# Editing an antibody Fv against a putative bacterial pterin-4-alpha-carbinolamine dehydratase

Target sequence: MTSLSKQSCEPCRSDSTPLKEEEISTLLSQIPDWERVVTDGTPRLRRSFSFEGYPPCLDFANRVGAIAEEEDHHPQLIIEWGKVTVLWWTHTINGLHRNDFILAARCDEIYQQNR

Starting Fv: VH: QVQLQQSDAELVKPGASVKISCKASGYDFTFRSIHWVKQKPEQGLEWIGYIDPYNGETKYNEKFKGKATLTADKSSSTAYMQLNSLTSEDSAVYFCKMRGAGYWGQGTTLTVSS VL: DIVMTQSQKFMSTSLGNRVSVTCKASQNIYYYLAWFQQKPGQSPKTLIYSADFRASGVPDRFTGSGSGTDFTLTINNVQSEDLAEYFCQQLFSYPWTFGGGTKLEIK

This is the structural model for those sequences.
């Protein structure tokens, strides 16, 4: 089975709907450092990433931004000294799409490369 | 399966106009902008602009303002590029491309000849 | 506009060799860089996005590296099907701009 980070993001189909709870649980098991949070009734994937200082946070944010720009799907980024919090969800379906999990896994890959 | 199907090659005279189509299938046409790219033989690629089919917003490379007009028809899931006041410099292959995911149309060859 | 420069227009190599295609941006574009492959008579195909991420279905022998202004596409173990032209593109700011391309020939 191909890891999530290596899977292709697919454009939403006209009949796309938010993932069901069982599907979310299965996908979350593949990105164990991410948590599902609900804000204003909308589920989102969230993870905070730790760094030594502020410049590495900006660099990480730009790497995530480049992934987002290529896929035309953008996260919320909260950049603080020593920490970047990333949130993924799909606005057009007010919930989670498989692409959100793929992009979350790519953030994990970016973080693992920042030694 | 996502596909972008472009209209057939065109042979036109200088001063004329042409409208190249790009029909999308396999996804919700309004979810991604359509970008247009020009390629002259043995040369690189030039970005022309995009149209967002959801709201009709466009953005143009300044070099192509007045030359190209981008439109989209939601009901037929088709994007269009009209090129005006054609000269031999407009002879090229034109591609449409969906933003992200790497889907390109097959290209439309435009030949402007007297 | 951001100028993308591919200084080598042609490269020639043998099967199994390693080649590197370079691309230089006229200003810092961070990681907002894609690489495309275009075989004769075909549409471009995305190889690398975000400077170093391989697109789906792209063989492991293609790798991207670099950030800021200097970027490299490396092709290990060159195969006959790698005969193509290779372009970089910046996605940092509009207008999006492409490098002039590098044609890879196989002896």

The site on the dehydratase combined a helical face running from D59 to E71, a neighbouring helix bearing R106, E109 and I110, and loops that included S8 to S14, D72 and T90 to T92. The light chain (LC) lay mostly against the helices, and the heavy chain (HC) mostly against the loops.

Binder residues are labelled HC or LC, and numbering is sequential along each chain. None of these binders was made or tested; all structures and binding effects were computed.

## Trial 1: LC Y30F and LC Y32F

Both edits removed a hydroxyl in CDR-L1, where LC Y30 rested against target N62 and LC Y32 covered target G65, A66 and E69. The predicted outcome for engagement of the target was essentially no change.

The phenylalanines kept the same partners, suggesting that the rings did most of the work. The starting Fv remained the best design so far.

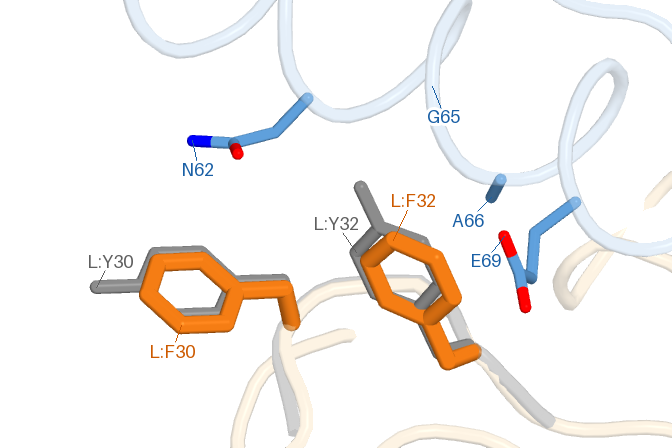
LC Y30F and LC Y32F beside target N62, G65, A66 and E69, with old side chains in gray, new ones in orange and target residues in blue. In every panel, a dashed line is a polar contact in that particular model; a bond that most other predictions lack is treated as absent in the text.

## Trial 2: HC Y103A, LC Y31S and LC S50A

HC Y103 grazed target E10. LC Y31 hydrogen-bonded to target D59 and also touched N62 and R63, while LC S50 hydrogen-bonded to the backbone of target A66 and I67. The variant was predicted to bind about equally well and was not kept.

HC A103 had no stable partner, LC S31 only brushed target R63 and A66, and LC A50 stayed in place without the hydrogen bonds. The contacts do not explain why these losses cost so little.

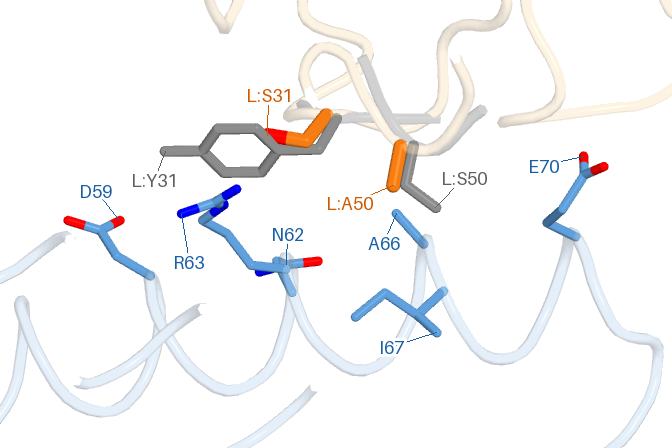
LC S50A and LC Y31S with target D59, N62, R63, A66, I67 and E70.

## Trial 3: HC F31Y and LC D52Y

HC F31 leaned on target C12, and LC D52 formed a salt bridge with target R63. The pair came out as probably indistinguishable from the best design so far in modelled binding, and was set aside.

HC Y31 met target P11 instead, and LC Y52 hardly reached target R63. The salt bridge may have been worth little, as is common when water competes for the charges.

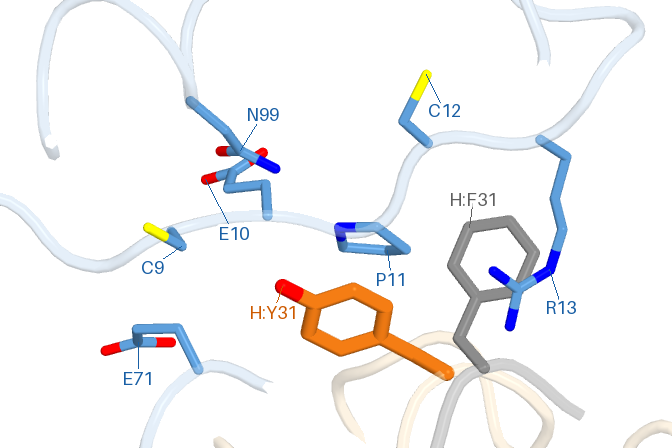
HC F31Y near target C9 to R13, E71 and N99, with the old binder superposed on the new pose.

## Trial 4: HC Y27F, LC Y30Q and LC Y32E

HC Y27 lay against target P11, LC Y30 against target N62, and LC Y32 across target G65, A66 and E69. Predicted binding was far looser than for the best design so far, and the edits were dropped.

The variant could not be placed reliably on the target. A glutamate in place of a ring beside target E69 could have brought repulsion as well as lost coverage, but this trial did not separate the three edits.

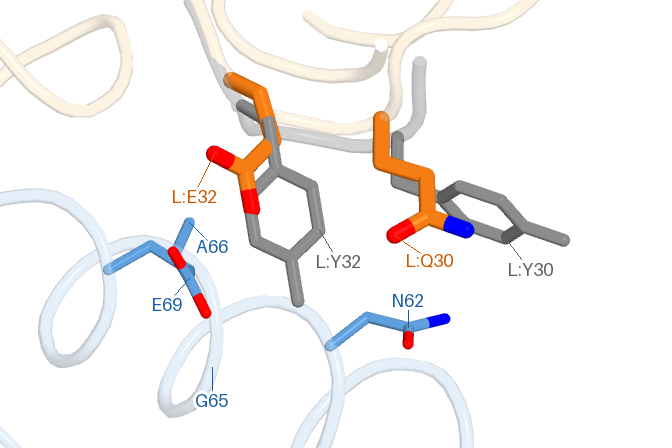
LC Y32E and LC Y30Q with target N62, G65, A66 and E69.

## Trial 5: LC Y32K and LC S56R

These edits put positive charges in place of LC Y32, over target G65, A66 and E69, and LC S56, next to target S8. The outcome for predicted engagement was a large loss, so neither was kept.

Again no trustworthy binding geometry emerged. Opposite charges at LC 32 had now accompanied the same result, hinting that the missing ring mattered more than the sign, although LC S56R could have contributed.

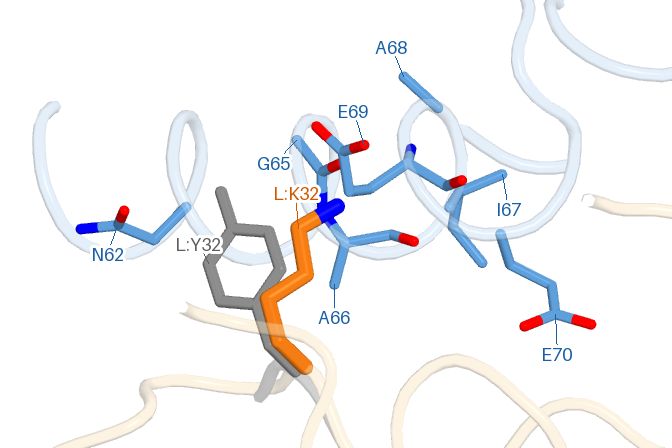
LC Y32K near target N62 and G65 to E70, with the variant superposed on the earlier design's pose.

## Trial 6: HC Y27F

This single edit removed the hydroxyl from the ring that sat on target P11. The variant was expected to bind about as well as the best design so far, and did not replace it.

HC F27 still sat on the proline, a favourable partner for aromatic rings. A few contacts appeared elsewhere, including a backbone hydrogen bond from HC G100 to target E70, without evident benefit. The loss in trial 4 therefore probably came from its LC edits.

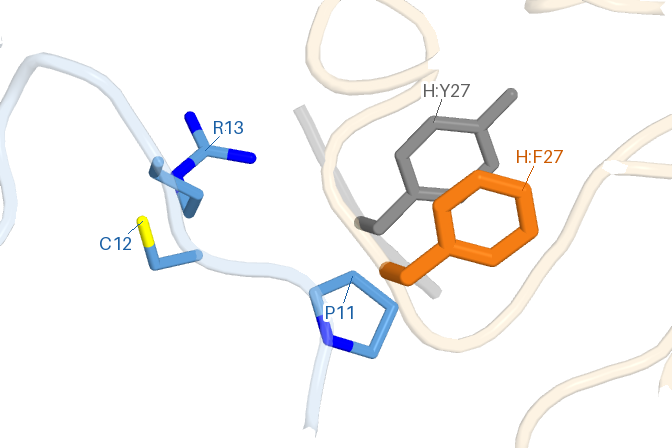
HC Y27F beside target P11, C12 and R13.

## Trial 7: HC R32Y, HC R99Q and LC F53R

HC R32 touched target D72. HC R99 formed salt bridges with target E69 and D72 and hydrogen-bonded to the E69 backbone. LC F53 lay against target I67, R106 and I110. This combination stood out as tighter in predicted binding and became the best design so far.

HC Y32 spanned target P11 and D72 and hydrogen-bonded to N99. HC Q99 lost the salt bridges but kept the backbone bond. LC R53 paired with target E109, despite lying close to the like-charged R106. HC Y27, D28 and F31 also gained contacts along the target's P11 to S14 loop, while LC D52 lost its salt bridge.

Closer seating on that loop and the new charge pair may both have helped, but no edit could be credited alone.

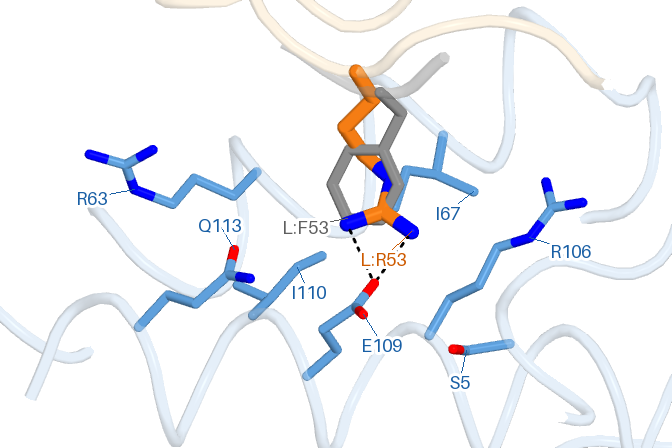
LC F53R among target S5, R63, I67, R106, E109, I110 and Q113.

## Trial 8: HC Y32A, LC Y31W and LC S56G

HC Y32 linked target P11, D72 and N99. LC Y31 now hydrogen-bonded to both target D59 and R63, and LC S56 to target S8. Modelled binding was weaker than for the best design so far, which stayed unchanged.

HC A32 only skimmed target D72, and LC G56 only skimmed S8. LC W31 covered the same residues as the tyrosine without its hydrogen bonds. Each edit removed polar contacts, so the cost may have been shared.

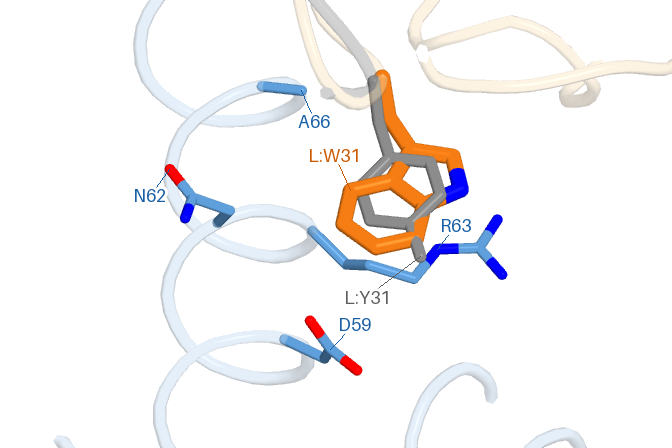
LC Y31W with target D59, N62, R63 and A66.

## Trial 9: HC Y32V, HC Y103F and LC Y32D

HC Y32 contacted target P11, D72 and N99, and HC Y103 hydrogen-bonded to target E10. LC Y32 covered its helical patch and by now also hydrogen-bonded to target N62. For predicted engagement, the outcome was a large loss, and the edits were discarded.

The modelled complex was too uncertain to interpret. Two interface rings had gone at once, and the aspartate at LC 32 would have put a negative charge near target E69; either could have mattered.

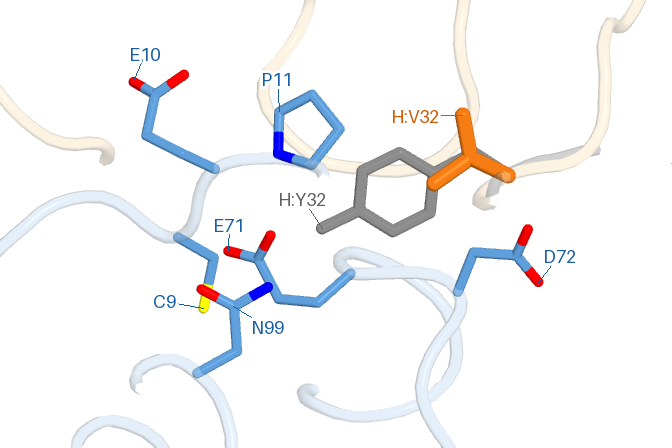
HC Y32V near target C9, E10, P11, E71, D72 and N99, with the variant superposed on the earlier design's pose.

## Trial 10: HC G26Y and LC Y30Q

HC G26 lay just within reach of target R13 and S14, and LC Y30 touched target N62. The variant was predicted to bind about equally well and was not carried forward.

HC Y26 found no lasting partner, while LC Q30 kept the contact with target N62 and added a hydrogen bond. LC 30 apparently did not need a ring, leaving LC Y32E the likeliest cause of the loss in trial 4.

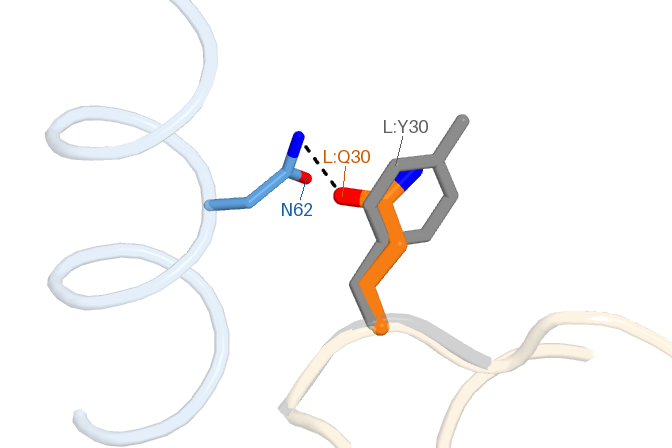
LC Y30Q beside target N62.

## Trial 11: HC G26K

Lysine replaced the glycine that grazed target R13 and S14. The edit registered as tighter in computed binding, and the variant became the best design so far.

The gain belonged to this one edit, yet the contacts did not readily explain it. HC K26 still only grazed the same residues, although HC M98 regained a contact with target P11. Replacing a flexible glycine might have steadied the loop, but tyrosine here had brought no gain alongside LC Y30Q.

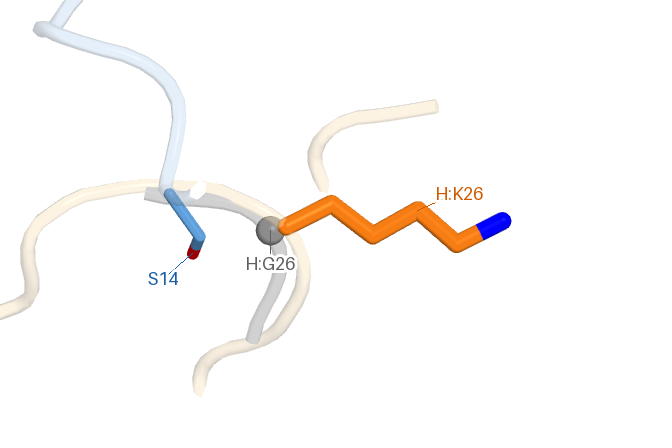
HC G26K near target S14.

## Trial 12: HC S33T and LC Y49S

HC S33 hydrogen-bonded to target D72 through its backbone. LC Y49, a framework residue, lay against target I67 and E70 and hydrogen-bonded to R106. Predicted binding was tighter, and both edits joined the best design so far.

HC T33 kept the backbone bond and added another to target D72, perhaps because threonine's branch held its hydroxyl toward the carboxylate. LC S49 touched only target E70, and LC R53 lost contact with I67. The new bond may have outweighed these losses, or the smaller residue may have eased crowding; the edits were not tried separately.

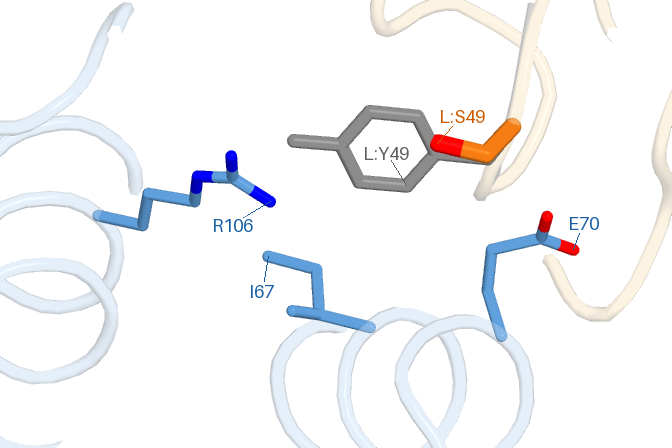
LC Y49S with target I67, E70 and R106.

## Trial 13: HC Y54F, LC Y31V and LC L91S

HC Y54 rested on target T92, and LC L91 on target E69. LC Y31 touched target N62 and hydrogen-bonded to D59 and R63. The outcome for predicted engagement was a loss, and the edits were left behind.

HC F54 kept its contact, but LC V31 reached only target R63 and LC S91 scarcely met E69. Thinner coverage of the helix was a plausible cause, though the tolerance of LC Y31S in trial 2 cautioned against blaming that position alone.

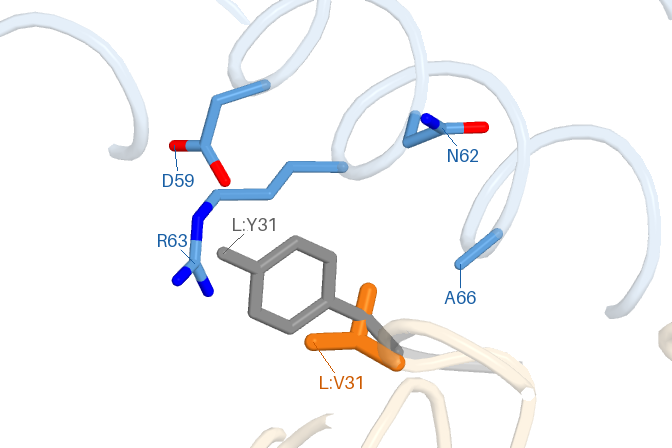
LC Y31V with target D59, N62, R63 and A66.

## Trial 14: LC Y32H

A smaller, more polar ring replaced the tyrosine that covered target N62, G65, A66 and E69. The variant was predicted to bind far worse and was not kept.

LC H32 retained target A66 and E69 but lost G65 and N62, and LC L91 also lost target E69. Glycine leaves a flat, open patch on a helix, and a six-membered ring probably covered it better. Since phenylalanine had been tolerated, the lost hydrogen bond to target N62 seemed the lesser problem.

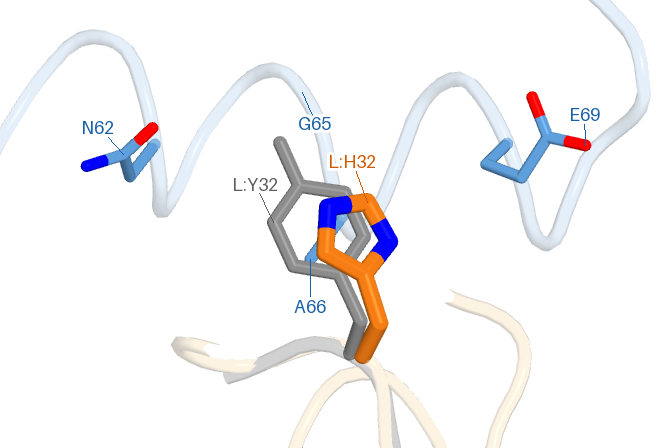
LC Y32H beside target N62, G65, A66 and E69.

## Trial 15: HC K26H and LC Y31M

In the current model, HC K26 shared a backbone hydrogen bond with target S14, and LC Y31 bonded to target D59 and R63. The pair was marked as looser in predicted binding, so the best design so far stood.

HC H26 only brushed target R13 and S14, and LC M31 touched only R63. Either edit could have been responsible, as both gave up hydrogen bonds and one removed the lysine that had helped in trial 11.

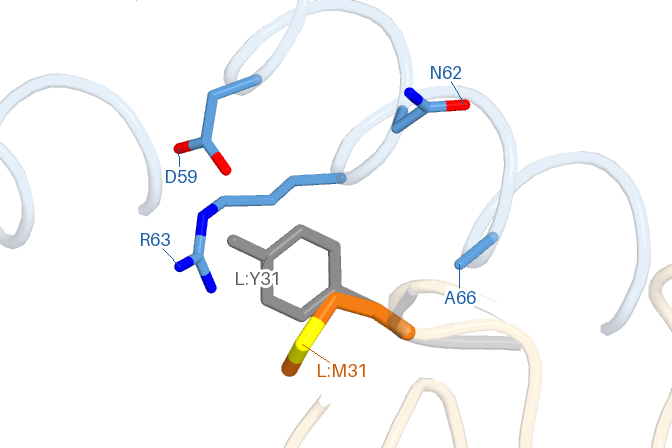
LC Y31M with target D59, N62, R63 and A66.

## Trial 16: LC Y32Q

A flexible, neutral amide replaced the ring over target N62, G65, A66 and E69. Computed binding was far weaker than for the best design so far, and the edit was dropped.

LC Q32 touched only target A66, and LC L91 again lost target E69. A large loss without any added charge supported the inference that this patch needed a broad, mostly nonpolar ring.

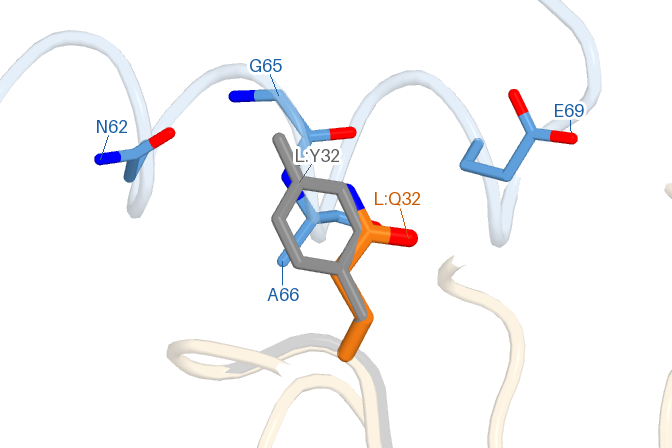
LC Y32Q beside target N62, G65, A66 and E69.

## The final design

The best design overall came from trial 12 and carried HC G26K, R32Y, S33T and R99Q with LC Y49S and F53R. It was predicted to bind far better than the starting Fv, with a confidently modelled interface.

Final Fv: VH: QVQLQQSDAELVKPGASVKISCKASKYDFTFYTIHWVKQKPEQGLEWIGYIDPYNGETKYNEKFKGKATLTADKSSSTAYMQLNSLTSEDSAVYFCKMQGAGYWGQGTTLTVSS VL: DIVMTQSQKFMSTSLGNRVSVTCKASQNIYYYLAWFQQKPGQSPKTLISSADRRASGVPDRFTGSGSGTDFTLTINNVQSEDLAEYFCQQLFSYPWTFGGGTKLEIK

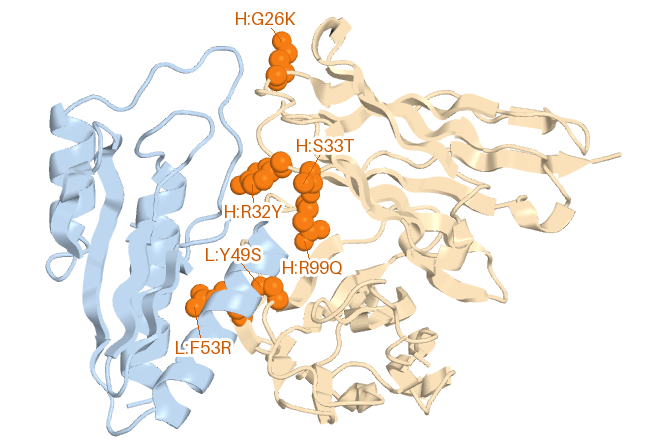
The whole final complex, with the target in pale blue, the binder in pale orange and side chains that differ from the start as orange spheres.

## What this target wants from a binder

Most clearly, the predictions favored tyrosine or phenylalanine at LC 32, over target G65, A66 and E69. Histidine and glutamine each caused a large predicted loss alone, and every variant with a charge there fared very poorly too.

Along the target's P11 to S14 loop, they favored lysine at HC 26 and accepted either tyrosine or phenylalanine at HC 27 and HC 31. Around target D72, the preferred set was tyrosine at HC 32, a hydrogen-bonding threonine at HC 33 and neutral glutamine at HC 99. Arginine at LC 53, paired with target E109, and a small serine at LC 49 completed the design. Apart from the lysine, these gains came in groups, so individual contributions remained uncertain.

The predictions also leaned toward keeping tyrosine at LC 31 for target D59 and R63, although serine was tolerated early on. LC 30 was more permissive, and the original salt bridges appeared dispensable. The changes to avoid were shrinking HC 32, which only occurred in variants predicted to bind worse, and above all giving up the six-membered ring at LC 32.